The target was a RanBP2-type domain-containing protein from Fusarium.

Target sequence: MIETYDKPPETILFWQCRQRLDTKTKCKYLNNKENMTCNGCKSKRGKGDVALDQYKRKIGVLQKVEGVVEYWEHLEPKDSIQEGGTGV

Starting antibody Fv, with heavy chain (HC) and light chain (LC) each numbered sequentially: VH: QVQLVQSGGGLVQPGGSLRVSCAASGFELSDYSLDWVRQAPGKGFEWVGRSESEAYGGTTEYAASVRGRFTISRHTSEDLLYLELNTVKTEDTAVYFCARGRPPRGYPGVQEMYFDIWGQGTMVTVSS VL: DIQMTQSPSSVSASVGDRVIITCRASQGIDDDLAWYQQKPGRAPRLLIYDADDLESGVPSRFSGRGSGTEFTLTINSLQPEDFATYYCQQNDDFIITFGGGTKVEIK

In silico complex, binder last:
Amino acid sequence: MIETYDKPPETILFWQCRQRLDTKTKCKYLNNKENMTCNGCKSKRGKGDVALDQYKRKIGVLQKVEGVVEYWEHLEPKDSIQEGGTGV
Amino acid sequence: QVQLVQSGGGLVQPGGSLRVSCAASGFELSDYSLDWVRQAPGKGFEWVGRSESEAYGGTTEYAASVRGRFTISRHTSEDLLYLELNTVKTEDTAVYFCARGRPPRGYPGVQEMYFDIWGQGTMVTVSS
Amino acid sequence: DIQMTQSPSSVSASVGDRVIITCRASQGIDDDLAWYQQKPGRAPRLLIYDADDLESGVPSRFSGRGSGTEFTLTINSLQPEDFATYYCQQNDDFIITFGGGTKVEIK
Repeated sequence: MIETYDKPPETILFWQCRQRLDTKTKCKYLNNKENMTCNGCKSKRGKGDVALDQYKRKIGVLQKVEGVVEYWEHLEPKDSIQEGGTGV
Repeated sequence: QVQLVQSGGGLVQPGGSLRVSCAASGFELSDYSLDWVRQAPGKGFEWVGRSESEAYGGTTEYAASVRGRFTISRHTSEDLLYLELNTVKTEDTAVYFCARGRPPRGYPGVQEMYFDIWGQGTMVTVSS
Repeated sequence: DIQMTQSPSSVSASVGDRVIITCRASQGIDDDLAWYQQKPGRAPRLLIYDADDLESGVPSRFSGRGSGTEFTLTINSLQPEDFATYYCQQNDDFIITFGGGTKVEIK
């Protein structure tokens, strides 16, 4: 069971569309948080779309939409480099 | 012929600055996202940052290890991409590659970040 | 960030052998994985994209498979020119990460 919240993570700045365009291609268009429709494929923000912070780290995933309410999983981002310090 | 040709680099002292250049030929720079990826001697790869194509919003992103110290800029009319390394550390010693993401598959704004074209690499050595 | 773990770190094999290299992701990445070959002093060469799609011009003895968190690169019938280091790379996350590499040495 995935814990969800009825709003995106508070540090959201962007979201990446993850809607499938065909059997081999996913959208992946980067949208500003205020856009509710993907500028790339024109789908409404929906299940599978990914919340990103100002550094484009993955911080959430949209799990379902019921009416106008979005239910988001919230994730703690990790850099590929030690958190809070110099990378490598 | 499609290629990325790099120049610049060399020896720099800690705390100093230098610039690495990447010249595109055989394709329109404005249509592609371009990344910087580095490889320390004898080590694997670390992504440094990305300059997004205009179709993908034209933004610039950086890895946490270089954020605030490095700057990526495009000079699209000249088919040039720059990486400016500032406040360098010995840990920044590496071969720096520019790399092109695979072209769109008929969908505007779709970018797959598998790097199909790489520059030849430019060595940057940070040493006292 | 998504951590990519490769194994083995190195392998010694003879011409004609099958070599299998494994890459594991710290979280699900669907099929958003590439394999690269790098020879000393050179830039990497894209071999496989989308986990199992062969890049144009790459010999068919290279193949990839996997999805989710576990992926393999297989070299069927190793050739002398396959001496190189192989790297995986995920692009499911906006932030790109690479595996640590697998050095293939010809006996």

All structures and binding outcomes here are predictions, with no measured affinities behind them.

The first step combined HC P104I in CDR-H3 with LC D31N in CDR-L1. Neither original residue had a steady contact with the target. The pair was predicted to be advantageous, and the mutant became the parent sequence for the next step. HC I104 lay against target L21 and T25, while LC N31 hydrogen-bonded to the backbone of target K24. The pose shifted, bringing HC V110 onto target G40 and moving HC Y107 from target D22 and T25 to C41. Putting idle positions to use probably helped, though neither mutation could be credited alone.

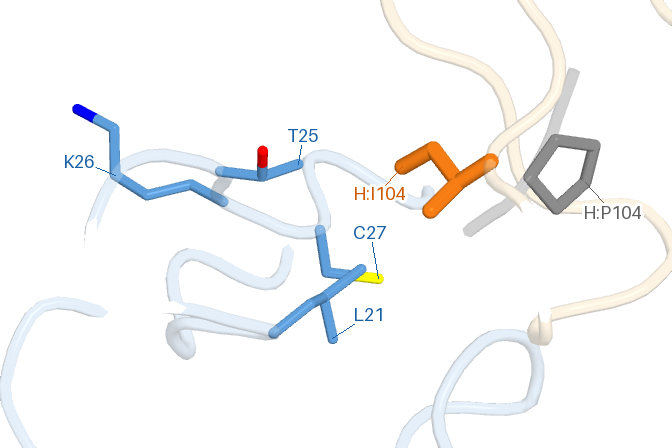
HC P104I near target L21, T25, K26 and C27, with the old binder laid onto the new pose, the old side chain gray, the new one orange and target residues blue. Here and below, any dashes link polar atoms that lie close in one sampled model; some don't hold up in repeat predictions, and the text doesn't count them.

LC T97K placed a positive charge in CDR-L3, where the threonine had made no lasting contact with the target. It was computed to be unfavorable and was dropped. The lysine found no partner either. Nearby, LC D92 gained a salt bridge to target K26, and LC N91 lost a hydrogen bond to target K28. These contacts did not clearly explain the result.

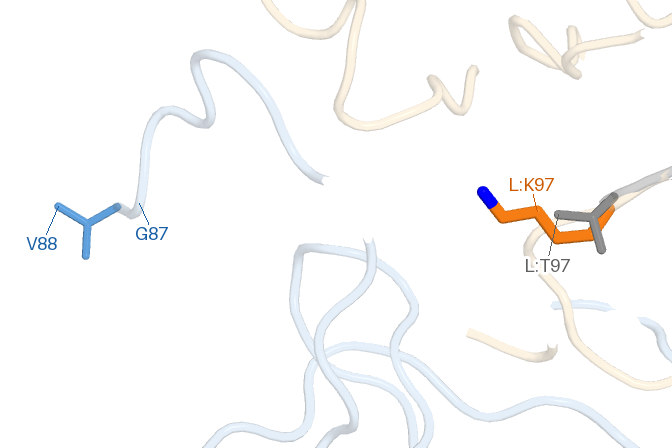
LC T97K, shown with target G87 and V88.

In CDR-L2, LC D53Y replaced an aspartate that both rested against target K24 and formed a salt bridge with it. The mutation was predicted to be damaging, so the parent sequence stood. Tyrosine still touched the lysine but could not pair with its charge, suggesting that the salt bridge mattered more than contact alone.

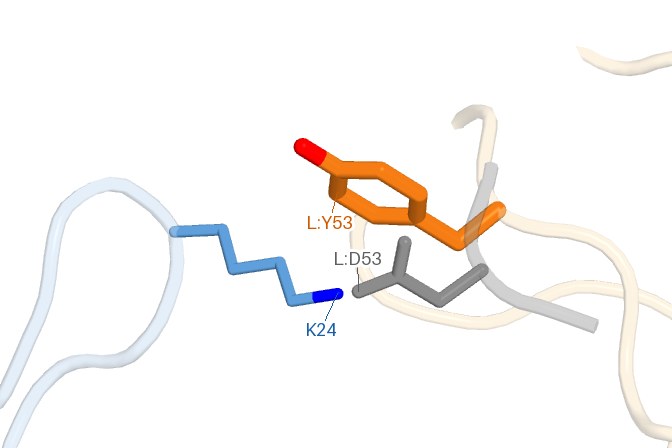
LC D53Y beside target K24.

The next step, LC D32W, changed a CDR-L1 aspartate that formed salt bridges with target K26 and K28. It was computed to be strongly unfavorable and was discarded. Tryptophan lay against both lysines without bridging to either. LC N91 also lost a hydrogen bond to target K28, and LC F94 lost contact with target L30. The bulky neutral ring probably left the positive charges uncompensated and disturbed its neighbors.

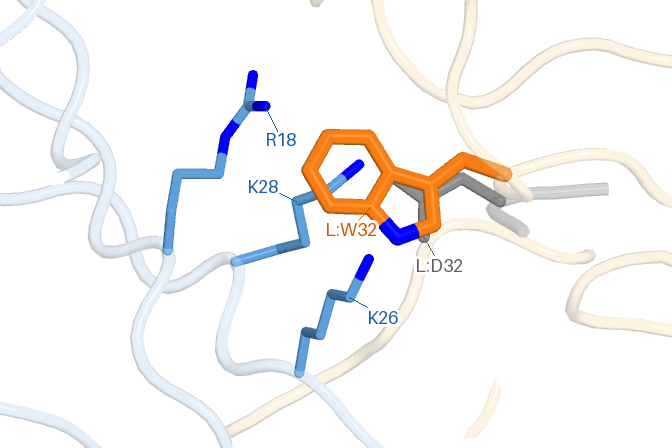
LC D32W among target R18, K26 and K28.

LC D50Y altered a CDR-L2 aspartate that only grazed target K24 and T25. This mutation was predicted to be tolerated, with no real change, and was not carried forward. Tyrosine settled against target T25 and the pose shifted. HC Y107 gained target C27 and G40, and LC D92 bridged to target K26. In exchange, HC I104 left target L21, HC V110 left target G40, and LC N91 lost a hydrogen bond to target K28. Gains and losses may have canceled, and this aspartate had no salt bridge to give up.

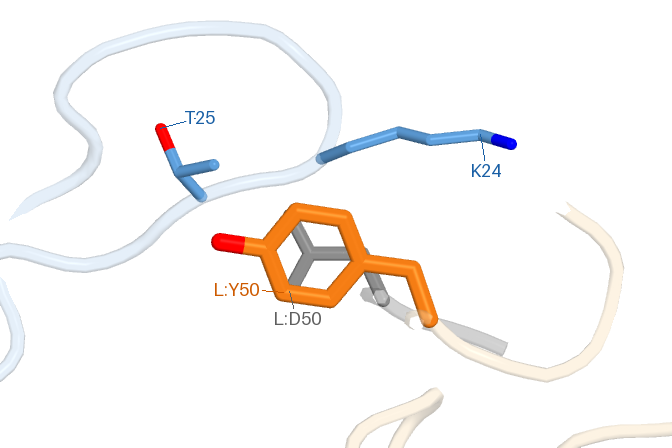
LC D50Y next to target K24 and T25.

In the same loop, LC D52Q exchanged an aspartate paired with target K24 for a neutral amide. The step was computed to be unfavorable, and the aspartate stayed. Glutamine held no steady contact with the target. Together with LC D53Y, this suggested that both acids around target K24 contributed, and that neither could fully cover for the other.

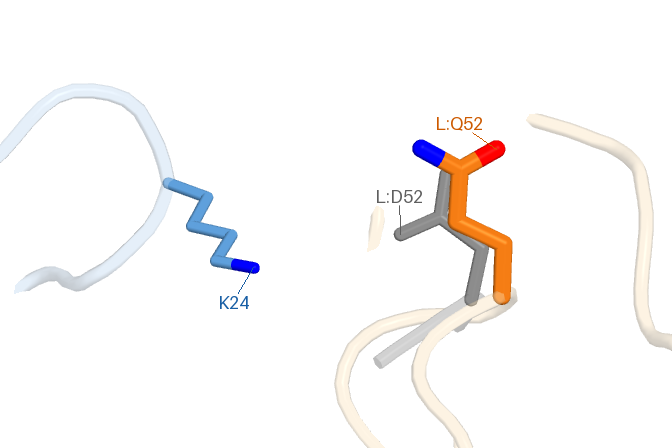
LC D52Q, shown with target K24.

LC F94Y and LC I95L were then made together in CDR-L3. The phenylalanine had rested on target L30, L52 and K56, while the isoleucine had only brushed target Y55. Predicted to be advantageous, both mutations entered the parent sequence. LC Y94 kept the same partners, and LC L95 lightly touched target Y55, K56 and R57. Such similar contacts did not explain the gain, and the two mutations were not tested separately.

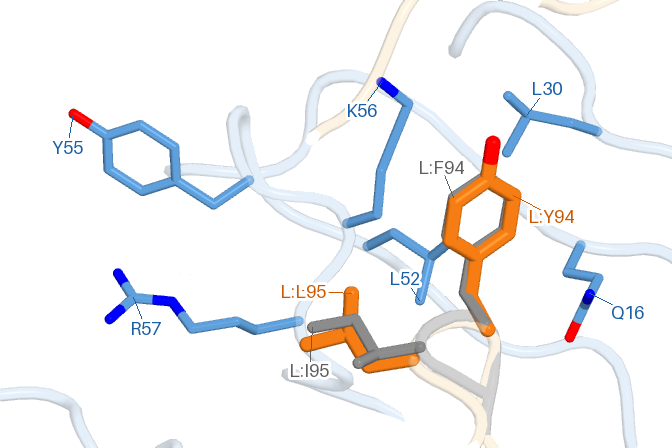
LC F94Y and LC I95L with target Q16, L30, L52, Y55, K56 and R57.

Another step paired HC Y56R in CDR-H2 with LC D30L in CDR-L1. The tyrosine had made only glancing contact with target Y29, and the aspartate had formed a salt bridge with target K26. The combination was predicted to be severely damaging, and neither mutation was kept. HC R56 lay against target Y29, and both it and HC A55 made backbone hydrogen bonds to that residue. LC L30, however, scarcely reached target K26, and LC N91 lost a hydrogen bond to target K28. The lost salt bridge was a plausible cause, but adding an arginine against a basic surface could also have been costly.

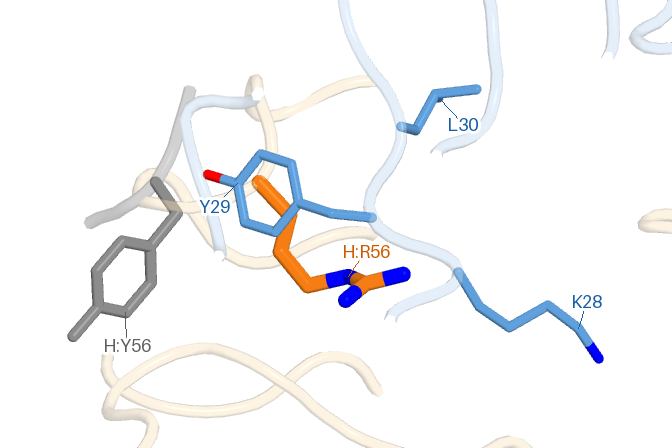
HC Y56R near target K28, Y29 and L30, with the old binder laid onto the new pose.

HC Y56Q changed that same tyrosine, at the edge of target Y29, on its own. It was computed to be favorable and joined the parent sequence. Glutamine fitted against target Y29 and L30 and hydrogen-bonded to the L30 backbone, while LC Y94 gave up its contact with target L30. A smaller polar side chain seemed to suit this spot on the target's strand better than an aromatic ring.

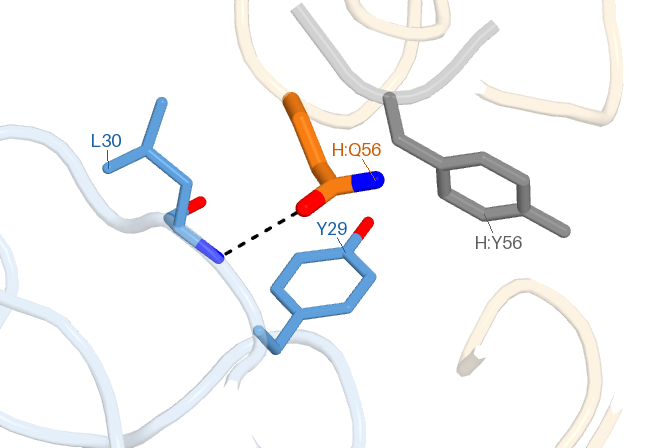
HC Y56Q beside target Y29 and L30, with the old binder laid onto the new pose.

Back in CDR-L3, LC D92I replaced an aspartate that held target R18 through a salt bridge and a backbone hydrogen bond. The mutation was predicted to be damaging and was set aside. Isoleucine leaned on the arginine, but both polar interactions disappeared and the pose shifted. As at LC positions 32 and 53, nonpolar contact appeared to be a poor substitute for a complementary charge.

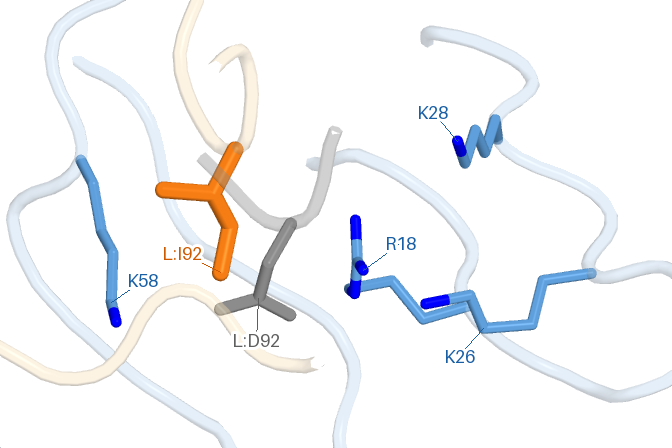
LC D92I with target R18, K26, K28 and K58.

HC Y107H in CDR-H3 came together with LC D32E. The tyrosine had contacted target L21 and C41, and the aspartate had bridged target K26 and K28. The pair was computed to be neutral, leaving the parent sequence unchanged. Both new residues kept those interactions. Backbone hydrogen bonds formed from HC A55 to target Y29 and from LC D92 to target K28, and LC L95 settled on target R57. Meanwhile, HC E52 and Q56 lost their packing against target L30, and HC V110 lost target G40. Retaining a ring at one position and an acid at the other probably preserved the essential chemistry.

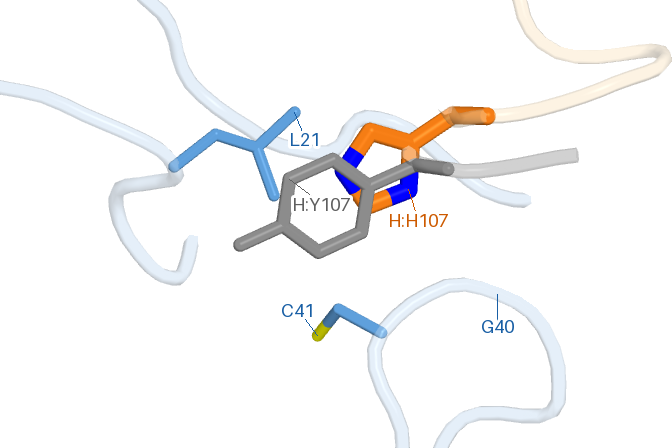
HC Y107H near target L21, G40 and C41.

The following step joined HC V110L in CDR-H3 to LC N91D in CDR-L3. The valine had sat against target Y29 and G40, and the asparagine had made a backbone hydrogen bond to target K28. The mutations were predicted to be tolerated but brought no advantage, and were not adopted. Leucine additionally reached target L21 and C27, and aspartate added a salt bridge to target K28. HC A55, LC Y94 and LC L95 gained contacts too, but packing was lost between HC Q56 and target L30, HC Y107 and target C41, and HC E112 and target T25. Those losses may have offset the new interactions.

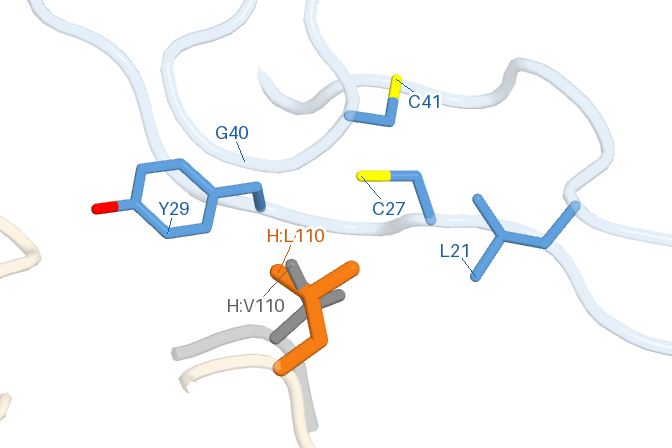
HC V110L among target L21, C27, Y29, G40 and C41.

HC A55P in CDR-H2 and HC G109H in CDR-H3 each changed a small residue that skimmed target Y29. The outcome was computed to be essentially unchanged, and the parent sequence was retained. HC P55 made a backbone hydrogen bond to target Y29, as alanine had in several other variants, while HC H109 remained in slight contact. Both positions apparently had room for more bulk without drawing a joint benefit from it.

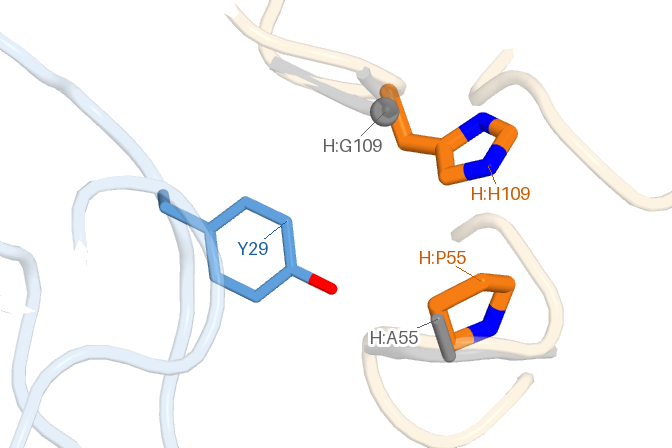
HC A55P and HC G109H around target Y29.

HC V110L was next made alone, again replacing the valine that touched target Y29 and G40. It was predicted to be tolerated, without a gain, so valine remained. Leucine kept both partners and added target C27, and HC A55 formed its backbone hydrogen bond to target Y29. However, HC Q56 no longer packed against target L30, HC Y107 left target C41, and LC D50 lost a hydrogen bond to target T25. The larger side chain seemed mainly to redistribute contacts.

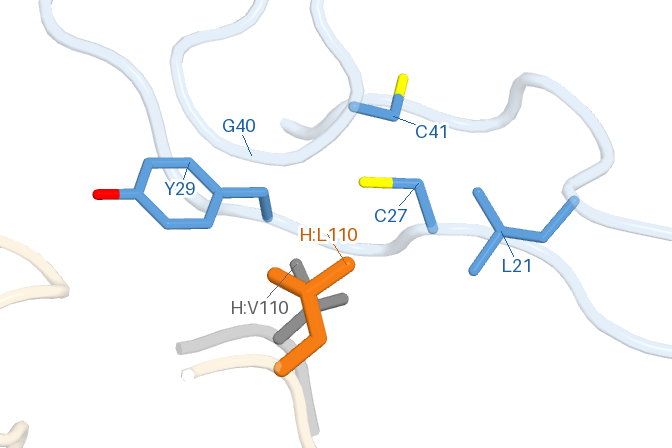
HC V110L as a single mutation, with target L21, C27, Y29, G40 and C41.

LC D32E was also made alone, lengthening the acid that paired with target K26 and K28. Computed to be neutral, it was not taken forward. Glutamate bridged only to target K28, while LC D53 gained packing against target K24 and HC A55 made its backbone hydrogen bond to target Y29. Set beside the tryptophan result, this suggested that a negative charge near target K28 mattered more than the acid's exact length.

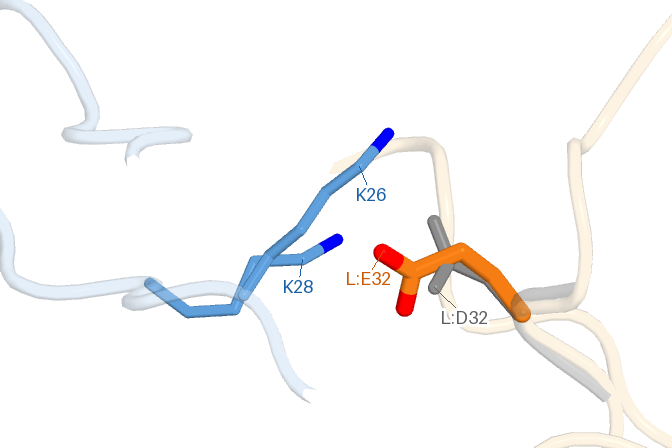
LC D32E beside target K26 and K28.

HC Q56D replaced the glutamine that lay against target Y29 and L30 and hydrogen-bonded to the L30 backbone. The mutation was predicted to be tolerated, with little difference either way, and glutamine was kept. Aspartate left target L30 but touched and hydrogen-bonded to target Y29, while LC Y94 regained target L30. The glutamine's bond to the backbone therefore seemed replaceable, with either modest polar side chain serving here.

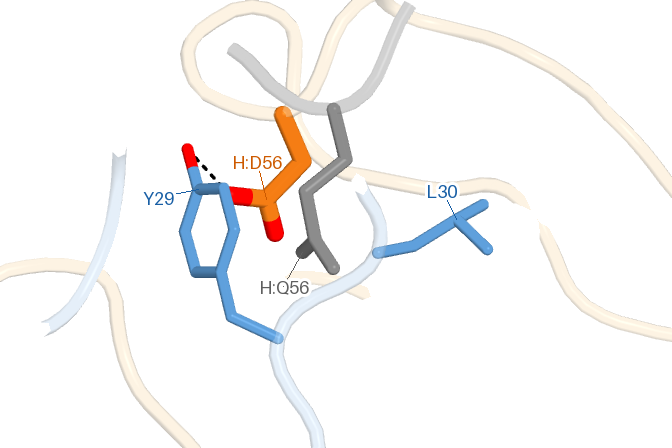
HC Q56D next to target Y29 and L30.

The best design overall carried HC Y56Q and P104I with LC D31N, F94Y and I95L. It was computed to be far more favorable than the starting design, and its interface was predicted with confidence.

Final sequence: VH: QVQLVQSGGGLVQPGGSLRVSCAASGFELSDYSLDWVRQAPGKGFEWVGRSESEAQGGTTEYAASVRGRFTISRHTSEDLLYLELNTVKTEDTAVYFCARGRPIRGYPGVQEMYFDIWGQGTMVTVSS VL: DIQMTQSPSSVSASVGDRVIITCRASQGIDNDLAWYQQKPGRAPRLLIYDADDLESGVPSRFSGRGSGTEFTLTINSLQPEDFATYYCQQNDDYLITFGGGTKVEIK

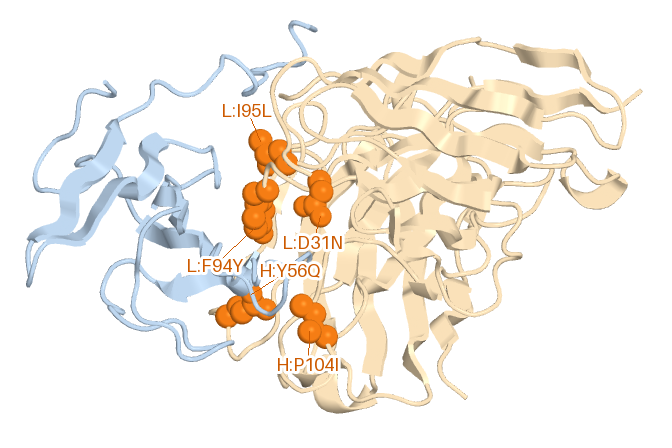
The whole final complex, with the target pale blue, the binder pale orange and side chains that differ from the start as orange spheres.

Taken together, the predictions favored an acidic light chain facing the target's basic residues: LC D52 and D53 at target K24, aspartate or glutamate at LC position 32 near target K26 and K28, and LC D92 at target R18. LC D30 at target K26 probably belonged with them, although it was never changed alone. Acid was not needed everywhere, since tyrosine was tolerated at LC position 50 and asparagine at LC position 31 was part of a favorable pair.

Around these charges, the predictions favored a modest polar side chain at HC position 56 beside target Y29. The preferred design also had aliphatic residues at HC positions 104 and 110 and a ring at HC 107, together covering target L21, T25, Y29, G40 and C41, and it placed LC Y94 and L95 near target L52 and K56. Extra contacts alone did not ensure a predicted gain. The clearest thing to avoid was replacing a salt-bridging acid with a neutral side chain, even one that still touched the same target residue.